Biochemist: The target is a bacterial PIN domain-containing protein: MNLFFDTSALVKYFHIEEGTEQVTALIHDSDHEVWILGLARTEFISALFKKYRTRVIDSEQLDLAIAGFEVEYTTFNVEPLSPSVTREAEELLKKYGKYEGLRTLDALHLGGFRLLADEGWVFVSADEVLCNTARLEGFKVINPCSQNESSN

The starting binder is a nanobody, numbered sequentially along its chain: QVQLVESGGGSVQAGGSLRLSCAASGSTSSIRVVGWFRQAPGKEREGVAALFPAIDKTYYADSVKGRFTVSLDNAKNTVYLQMNSLKPEDTALYYCAAILSFAANFLTSGDFSYWGQGTQVTVSA

Structural biologist: All structures and binding effects here are computed, not measured.

Biochemist: The binder's Phe102 rests against target Phe14 and Gly68 and shares a backbone hydrogen bond with Tyr13. Does F102L enhance binding?

Structural biologist: No, predicted binding is greatly diminished. The candidate has no reliable pose, so I can only infer that leucine poorly replaces the broad, flat ring.

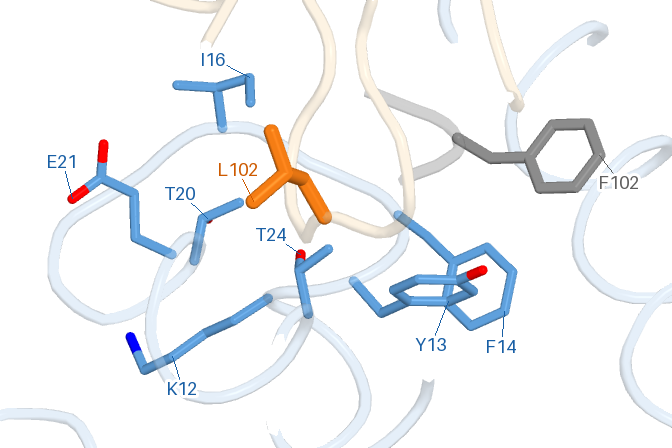
F102L overlaid on the parent's pose near target Tyr13 and Phe14, with the old side chain gray, the new one orange and target residues blue. Only one of the repeated predictions is pictured each time, with dashes for its possible hydrogen bonds; the discussion ignores those that don't recur across predictions.

Biochemist: The binder's Ser101 touches target Tyr13. True or false: S101Y weakens binding.

Structural biologist: True, it is predicted to weaken. The tyrosine's contacts are uncertain, but it may be too bulky for this spot.

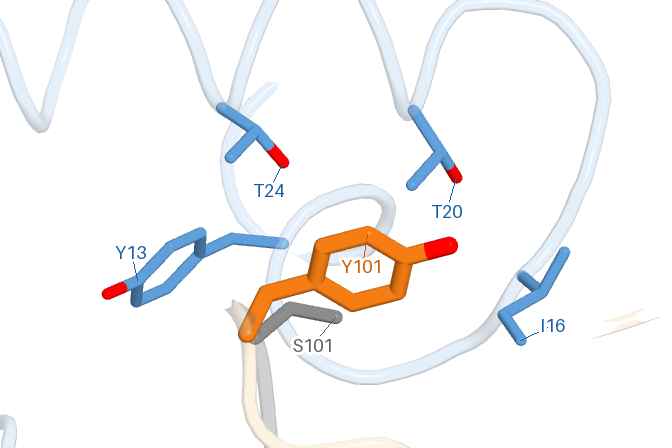
S101Y beside target Tyr13, Ile16, Thr20 and Thr24.

Biochemist: Return to the binder's ring against target Phe14 and Gly68, and characterise the effect of F102N.

Structural biologist: Very unfavourable: modelled binding suffers badly, with no dependable pose. A small polar amide probably cannot replace the ring's nonpolar packing.

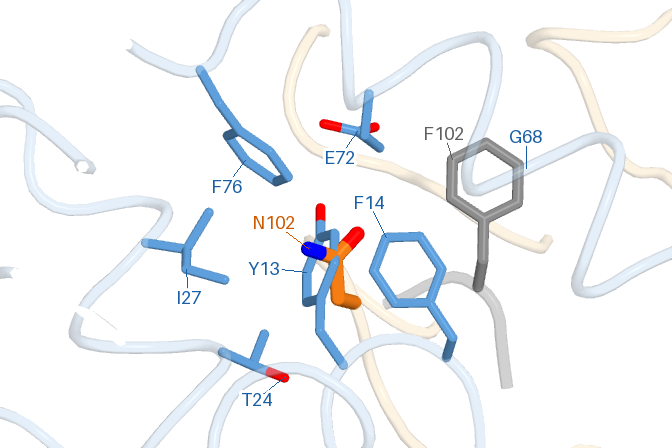
F102N overlaid on the parent's pose near target Tyr13, Phe14 and Gly68.

Biochemist: S101A removes the hydroxyl from the serine beside target Tyr13. Is binding enhanced?

Structural biologist: Yes, it is predicted to be, and this candidate becomes the parent. Ala101 touches both Tyr13 and Thr24 on the target, suggesting that a small nonpolar group suits the space between these helical residues. The binder's Asn105 also gains contact with target Ile16, including a hydrogen bond to its backbone.

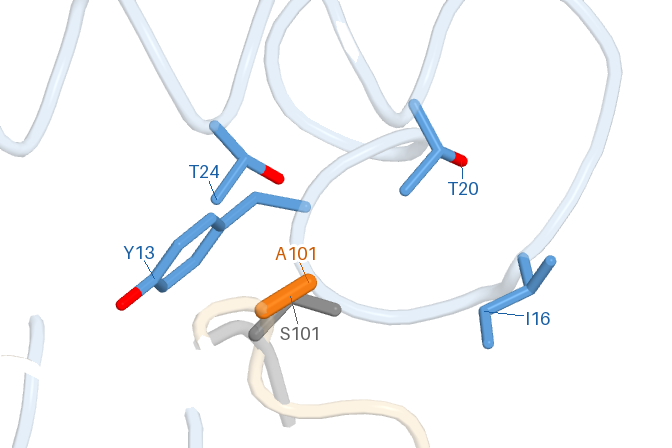
S101A among target Tyr13, Ile16, Thr20 and Thr24.

Biochemist: The binder's Tyr59 lies against target Glu60. True or false: Y59E makes a weaker binder.

Structural biologist: True, computed binding weakens. The new glutamate puts a negative charge near that of Glu60, so repulsion probably replaces useful packing.

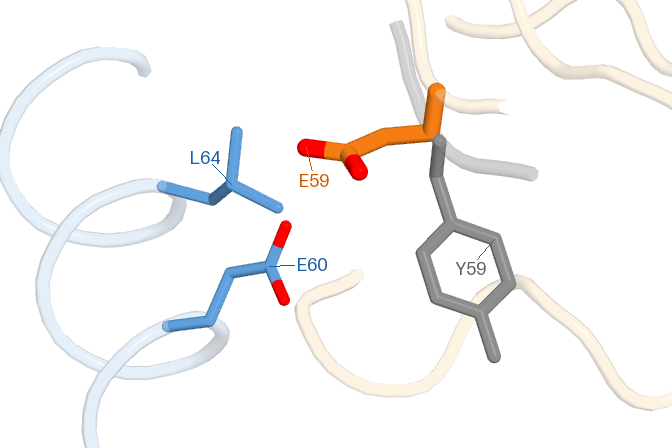
Y59E near target Glu60 and Leu64.

Biochemist: The binder's Ala104 touches target Leu64 and Ala65, and its backbone pairs with that of Phe14. How would you characterise A104V?

Structural biologist: Favourable: predicted binding improves, and the change is kept. Val104 retains those contacts, packs against target Gln61 and hydrogen-bonds to it through the valine's backbone. The branched side chain seems to cover the helix surface more fully. The binder's Tyr59 also gains a hydrogen bond to target Glu60.

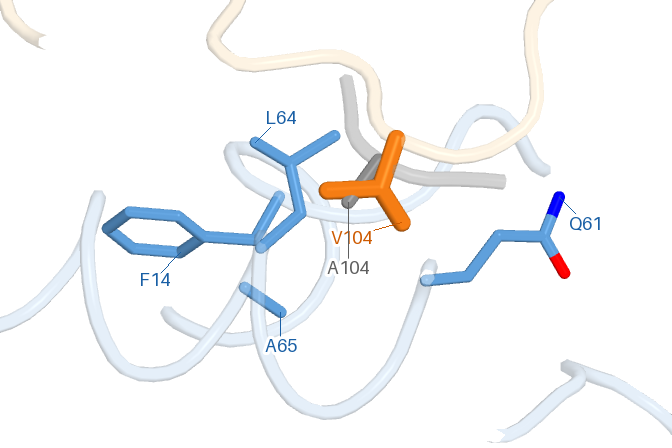
A104V with target Phe14, Gln61, Leu64 and Ala65.

Biochemist: In CDR2, the binder's Phe52 leans on target Leu64. Is binding enhanced by F52K?

Structural biologist: No, it is expected to fall sharply, and no trustworthy pose emerges. A charged lysine is presumably a poor partner for that hydrophobic leucine.

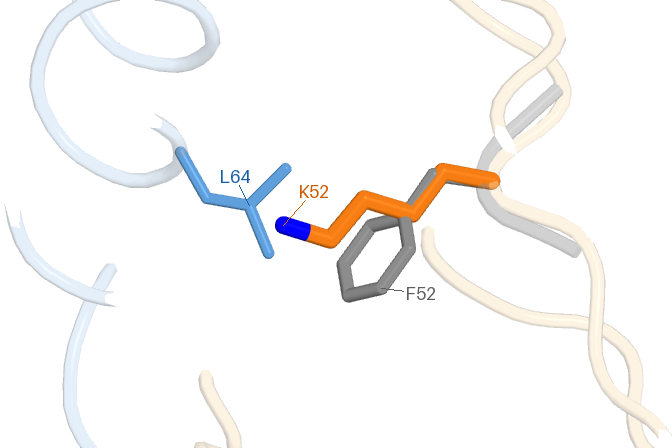
F52K overlaid on the parent's pose beside target Leu64.

Biochemist: The parent's Ala101 contacts target Tyr13 and Thr24. True or false: restoring serine with A101S weakens binding.

Structural biologist: True, modelled binding is weaker. Serine touches the same residues, but hydrogen bonds vanish from binder Tyr59 to target Glu60 and from binder Asn105 to target His15. The hydroxyl may subtly alter how the nanobody sits.

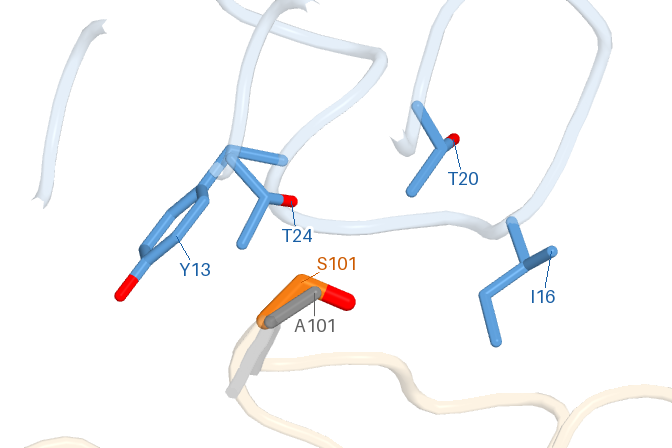
A101S beside target Tyr13, Ile16, Thr20 and Thr24.

Biochemist: The binder's Phe52 and Lys57 touch target Leu64, and Lys57 forms a salt bridge with target Glu60. The backbone of binder Leu100 hydrogen-bonds to target Tyr13 and His28, while binder Phe102 meets target Tyr13, Phe14 and Gly68. Characterise F52D/K57F/L100W/F102W.

Structural biologist: Strongly unfavourable: predicted binding suffers, and the candidate cannot be placed reliably. Putting a charge beside Leu64, removing the salt bridge or crowding CDR3 with tryptophans could each contribute, but their effects cannot be separated.

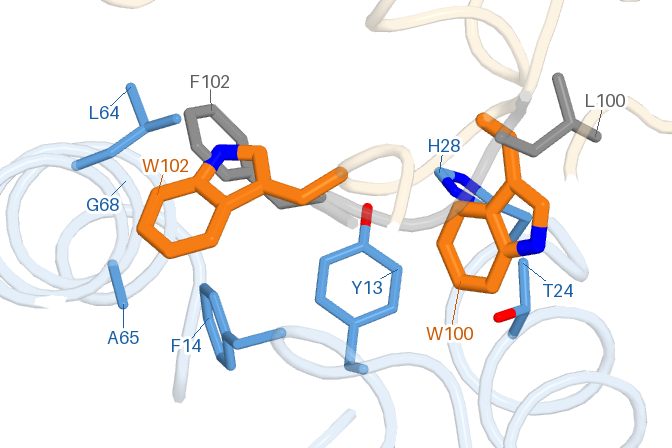
F102W and L100W overlaid on the parent's pose near target Tyr13, Phe14, His28 and Gly68.

Biochemist: A101F puts a ring where the binder's methyl group meets target Tyr13 and Thr24. Does that enhance binding?

Structural biologist: No, computed binding is much diminished. Phe101 additionally reaches target Ile16 and Thr20, but in CDR1, Ser30 loses target His28 and Arg32 loses its hydrogen bond to target Tyr13. The ring probably acts as a wedge, making local contacts while displacing another loop.

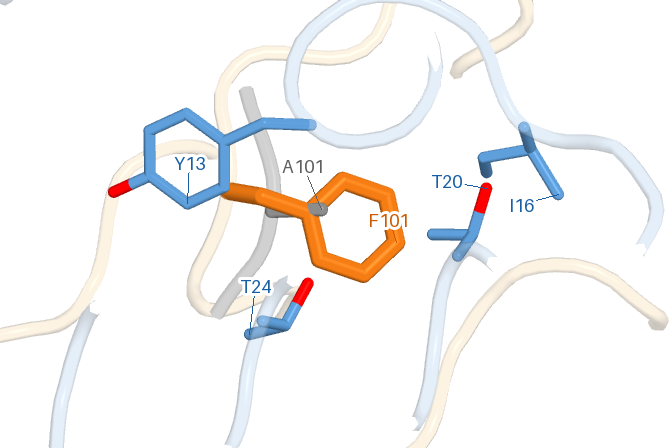
A101F among target Tyr13, Ile16, Thr20 and Thr24.

Biochemist: The parent's Arg32 hydrogen-bonds to target Tyr13 and forms a salt bridge with Glu72. True or false: R32K weakens binding.

Structural biologist: True, the prediction is weaker binding. Lysine keeps the salt bridge but loses the bond to Tyr13, and binder Tyr59 loses its bond to target Glu60. Charge alone seems insufficient, perhaps because arginine's broad guanidinium group can serve both partners at once.

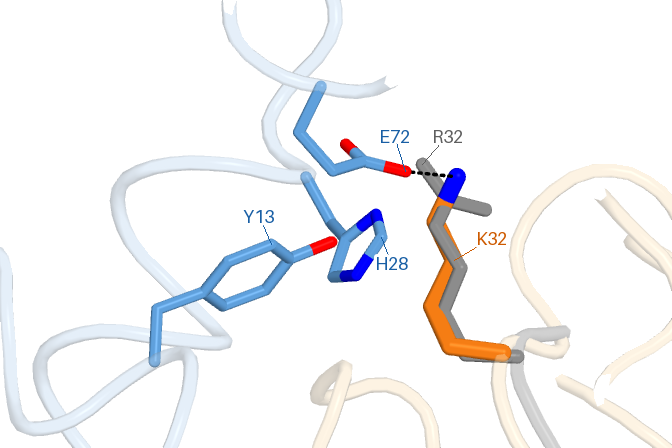
R32K with target Tyr13, His28 and Glu72.

Biochemist: The binder's Asn105 nestles against a target loop, hydrogen-bonding to His15 and the backbone of Ile16. What is the effect of N105H?

Structural biologist: Unfavourable: modelled binding suffers greatly. Histidine only grazes target His15, Val56 and Ile57, and the binder's neighbouring Val104 loses its packing against target Gln61 and Leu64. The compact amide likely offers a hydrogen-bond geometry that the ring cannot match.

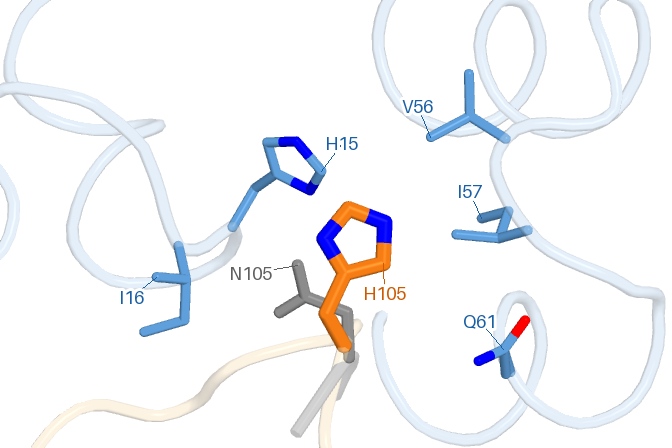
N105H near target His15, Ile16, Val56, Ile57 and Gln61.

Biochemist: Is binding enhanced by A101Y, at the alanine touching target Tyr13 and Thr24?

Structural biologist: No, it is predicted to drop steeply. Tyrosine contacts target Tyr13, Ile16 and Thr20 but gives up Thr24, and binder Ser30 again parts from target His28. As with phenylalanine, excess bulk is the likely cause.

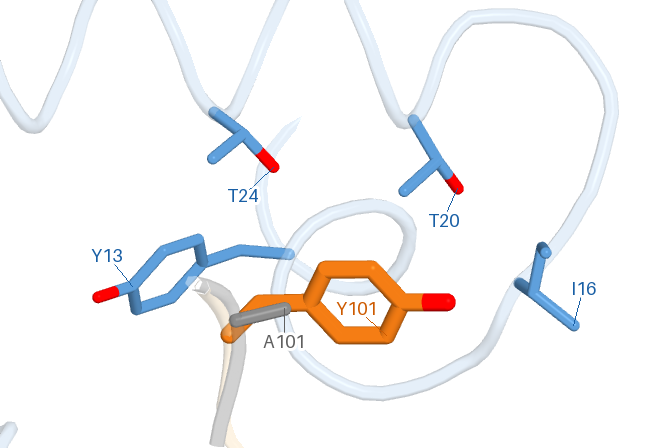
A101Y beside target Tyr13, Ile16, Thr20 and Thr24.

Biochemist: The binder's Ala54 only brushes target Val71, and its Ile99 scarcely reaches target Ile16. True or false: A54I/I99L makes a weaker binder.

Structural biologist: False, it is predicted to bind more strongly and becomes the parent. Ile54 packs against target Val71 and Glu72, Leu99 settles on target Ile16, and binder Ile55 also meets Val71. Fuller hydrophobic contact appears to outweigh lost hydrogen bonds to target His28 and Glu60, though neither change can be credited alone.

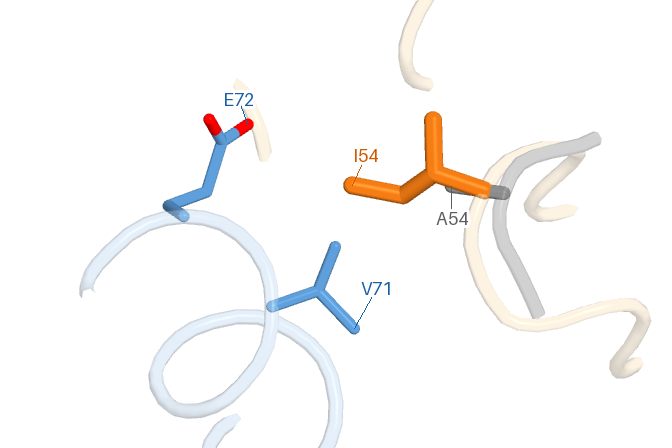
A54I with target Val71 and Glu72.

Biochemist: The binder's Phe102 still lies on target Phe14 and Gly68, its backbone bonded to that of Tyr13. Characterise F102V.

Structural biologist: Unfavourable: computed binding suffers. Valine keeps the backbone bond and touches target Tyr13, Phe14, Gly68 and Glu72, so the contacts alone do not explain the decline. Phenylalanine may simply fill the space better.

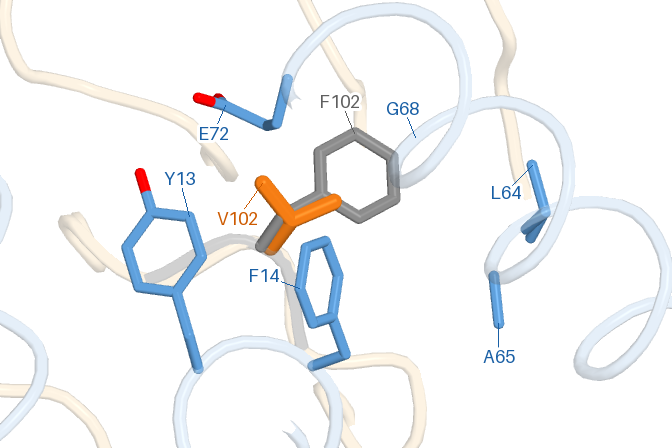
F102V among target Tyr13, Phe14, Gly68 and Glu72.

Biochemist: The binder's Lys57 rests on target Leu64, while its Pro53, Thr108 and Phe112 make no consistent target contact. Does P53T/K57S/T108E/F112A enhance binding?

Structural biologist: Yes, predicted binding is enhanced, and these changes are kept. Glu108 hydrogen-bonds to target Gln61, Ser57 only skims Leu64, and Thr53 and Ala112 find no steady partner. Binder Tyr59, Leu100 and Phe102 gain packing against target Asp58, His28 and Leu64 respectively, while binder Ile55 leaves Val71. The new hydrogen bond or a resettling of the loops could be responsible, but no single change is isolated.

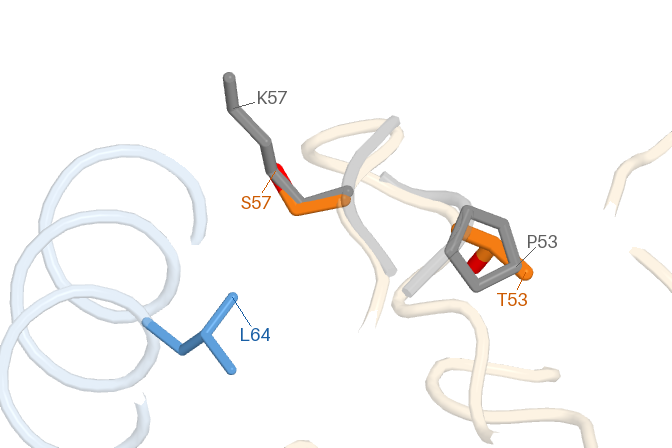
K57S and P53T with target Leu64.

Biochemist: Which candidate is best overall?

Structural biologist: That last one, with a confidently modelled interface and far better predicted binding than the start. It carries P53T/A54I/K57S/I99L/S101A/A104V/T108E/F112A: QVQLVESGGGSVQAGGSLRLSCAASGSTSSIRVVGWFRQAPGKEREGVAALFTIIDSTYYADSVKGRFTVSLDNAKNTVYLQMNSLKPEDTALYYCAALLAFAVNFLESGDASYWGQGTQVTVSA

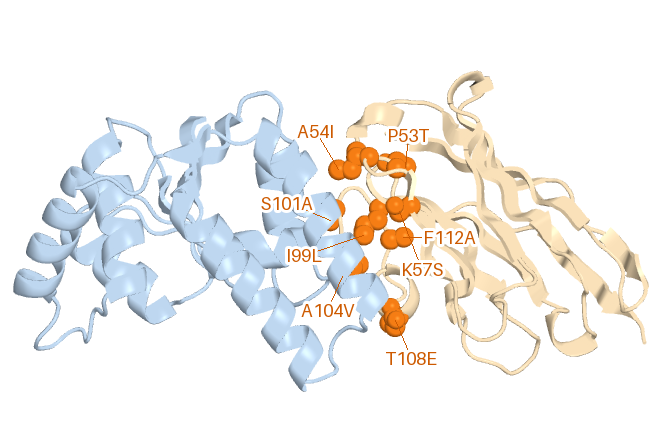
The final complex, with the target pale blue, the binder pale orange and side chains that differ from the start as orange spheres.

Biochemist: What does this target want from a binder?

Structural biologist: The predictions favour a CDR3 that follows the target from Tyr13 to Ile16, held by backbone hydrogen bonds and closely fitted side chains. On the binder, that means a tiny alanine at 101, phenylalanine at 102, valine at 104 against the nearby helix, and asparagine at 105 for hydrogen bonds to the target loop.

Around that core, they favour binder Arg32 opposite target Glu72, binder Phe52 on target Leu64, and binder Tyr59 beside target Glu60. The binder's hydrophobic Ile54 and Leu99 and its hydrogen-bonding Glu108 extend the interface, although each is supported only as part of a group of changes.

They argue against aromatic bulk at 101, smaller replacements for Phe102, histidine at 105, lysine at 32, a charge at 52, and an acidic side chain at 59 facing the target's Glu60.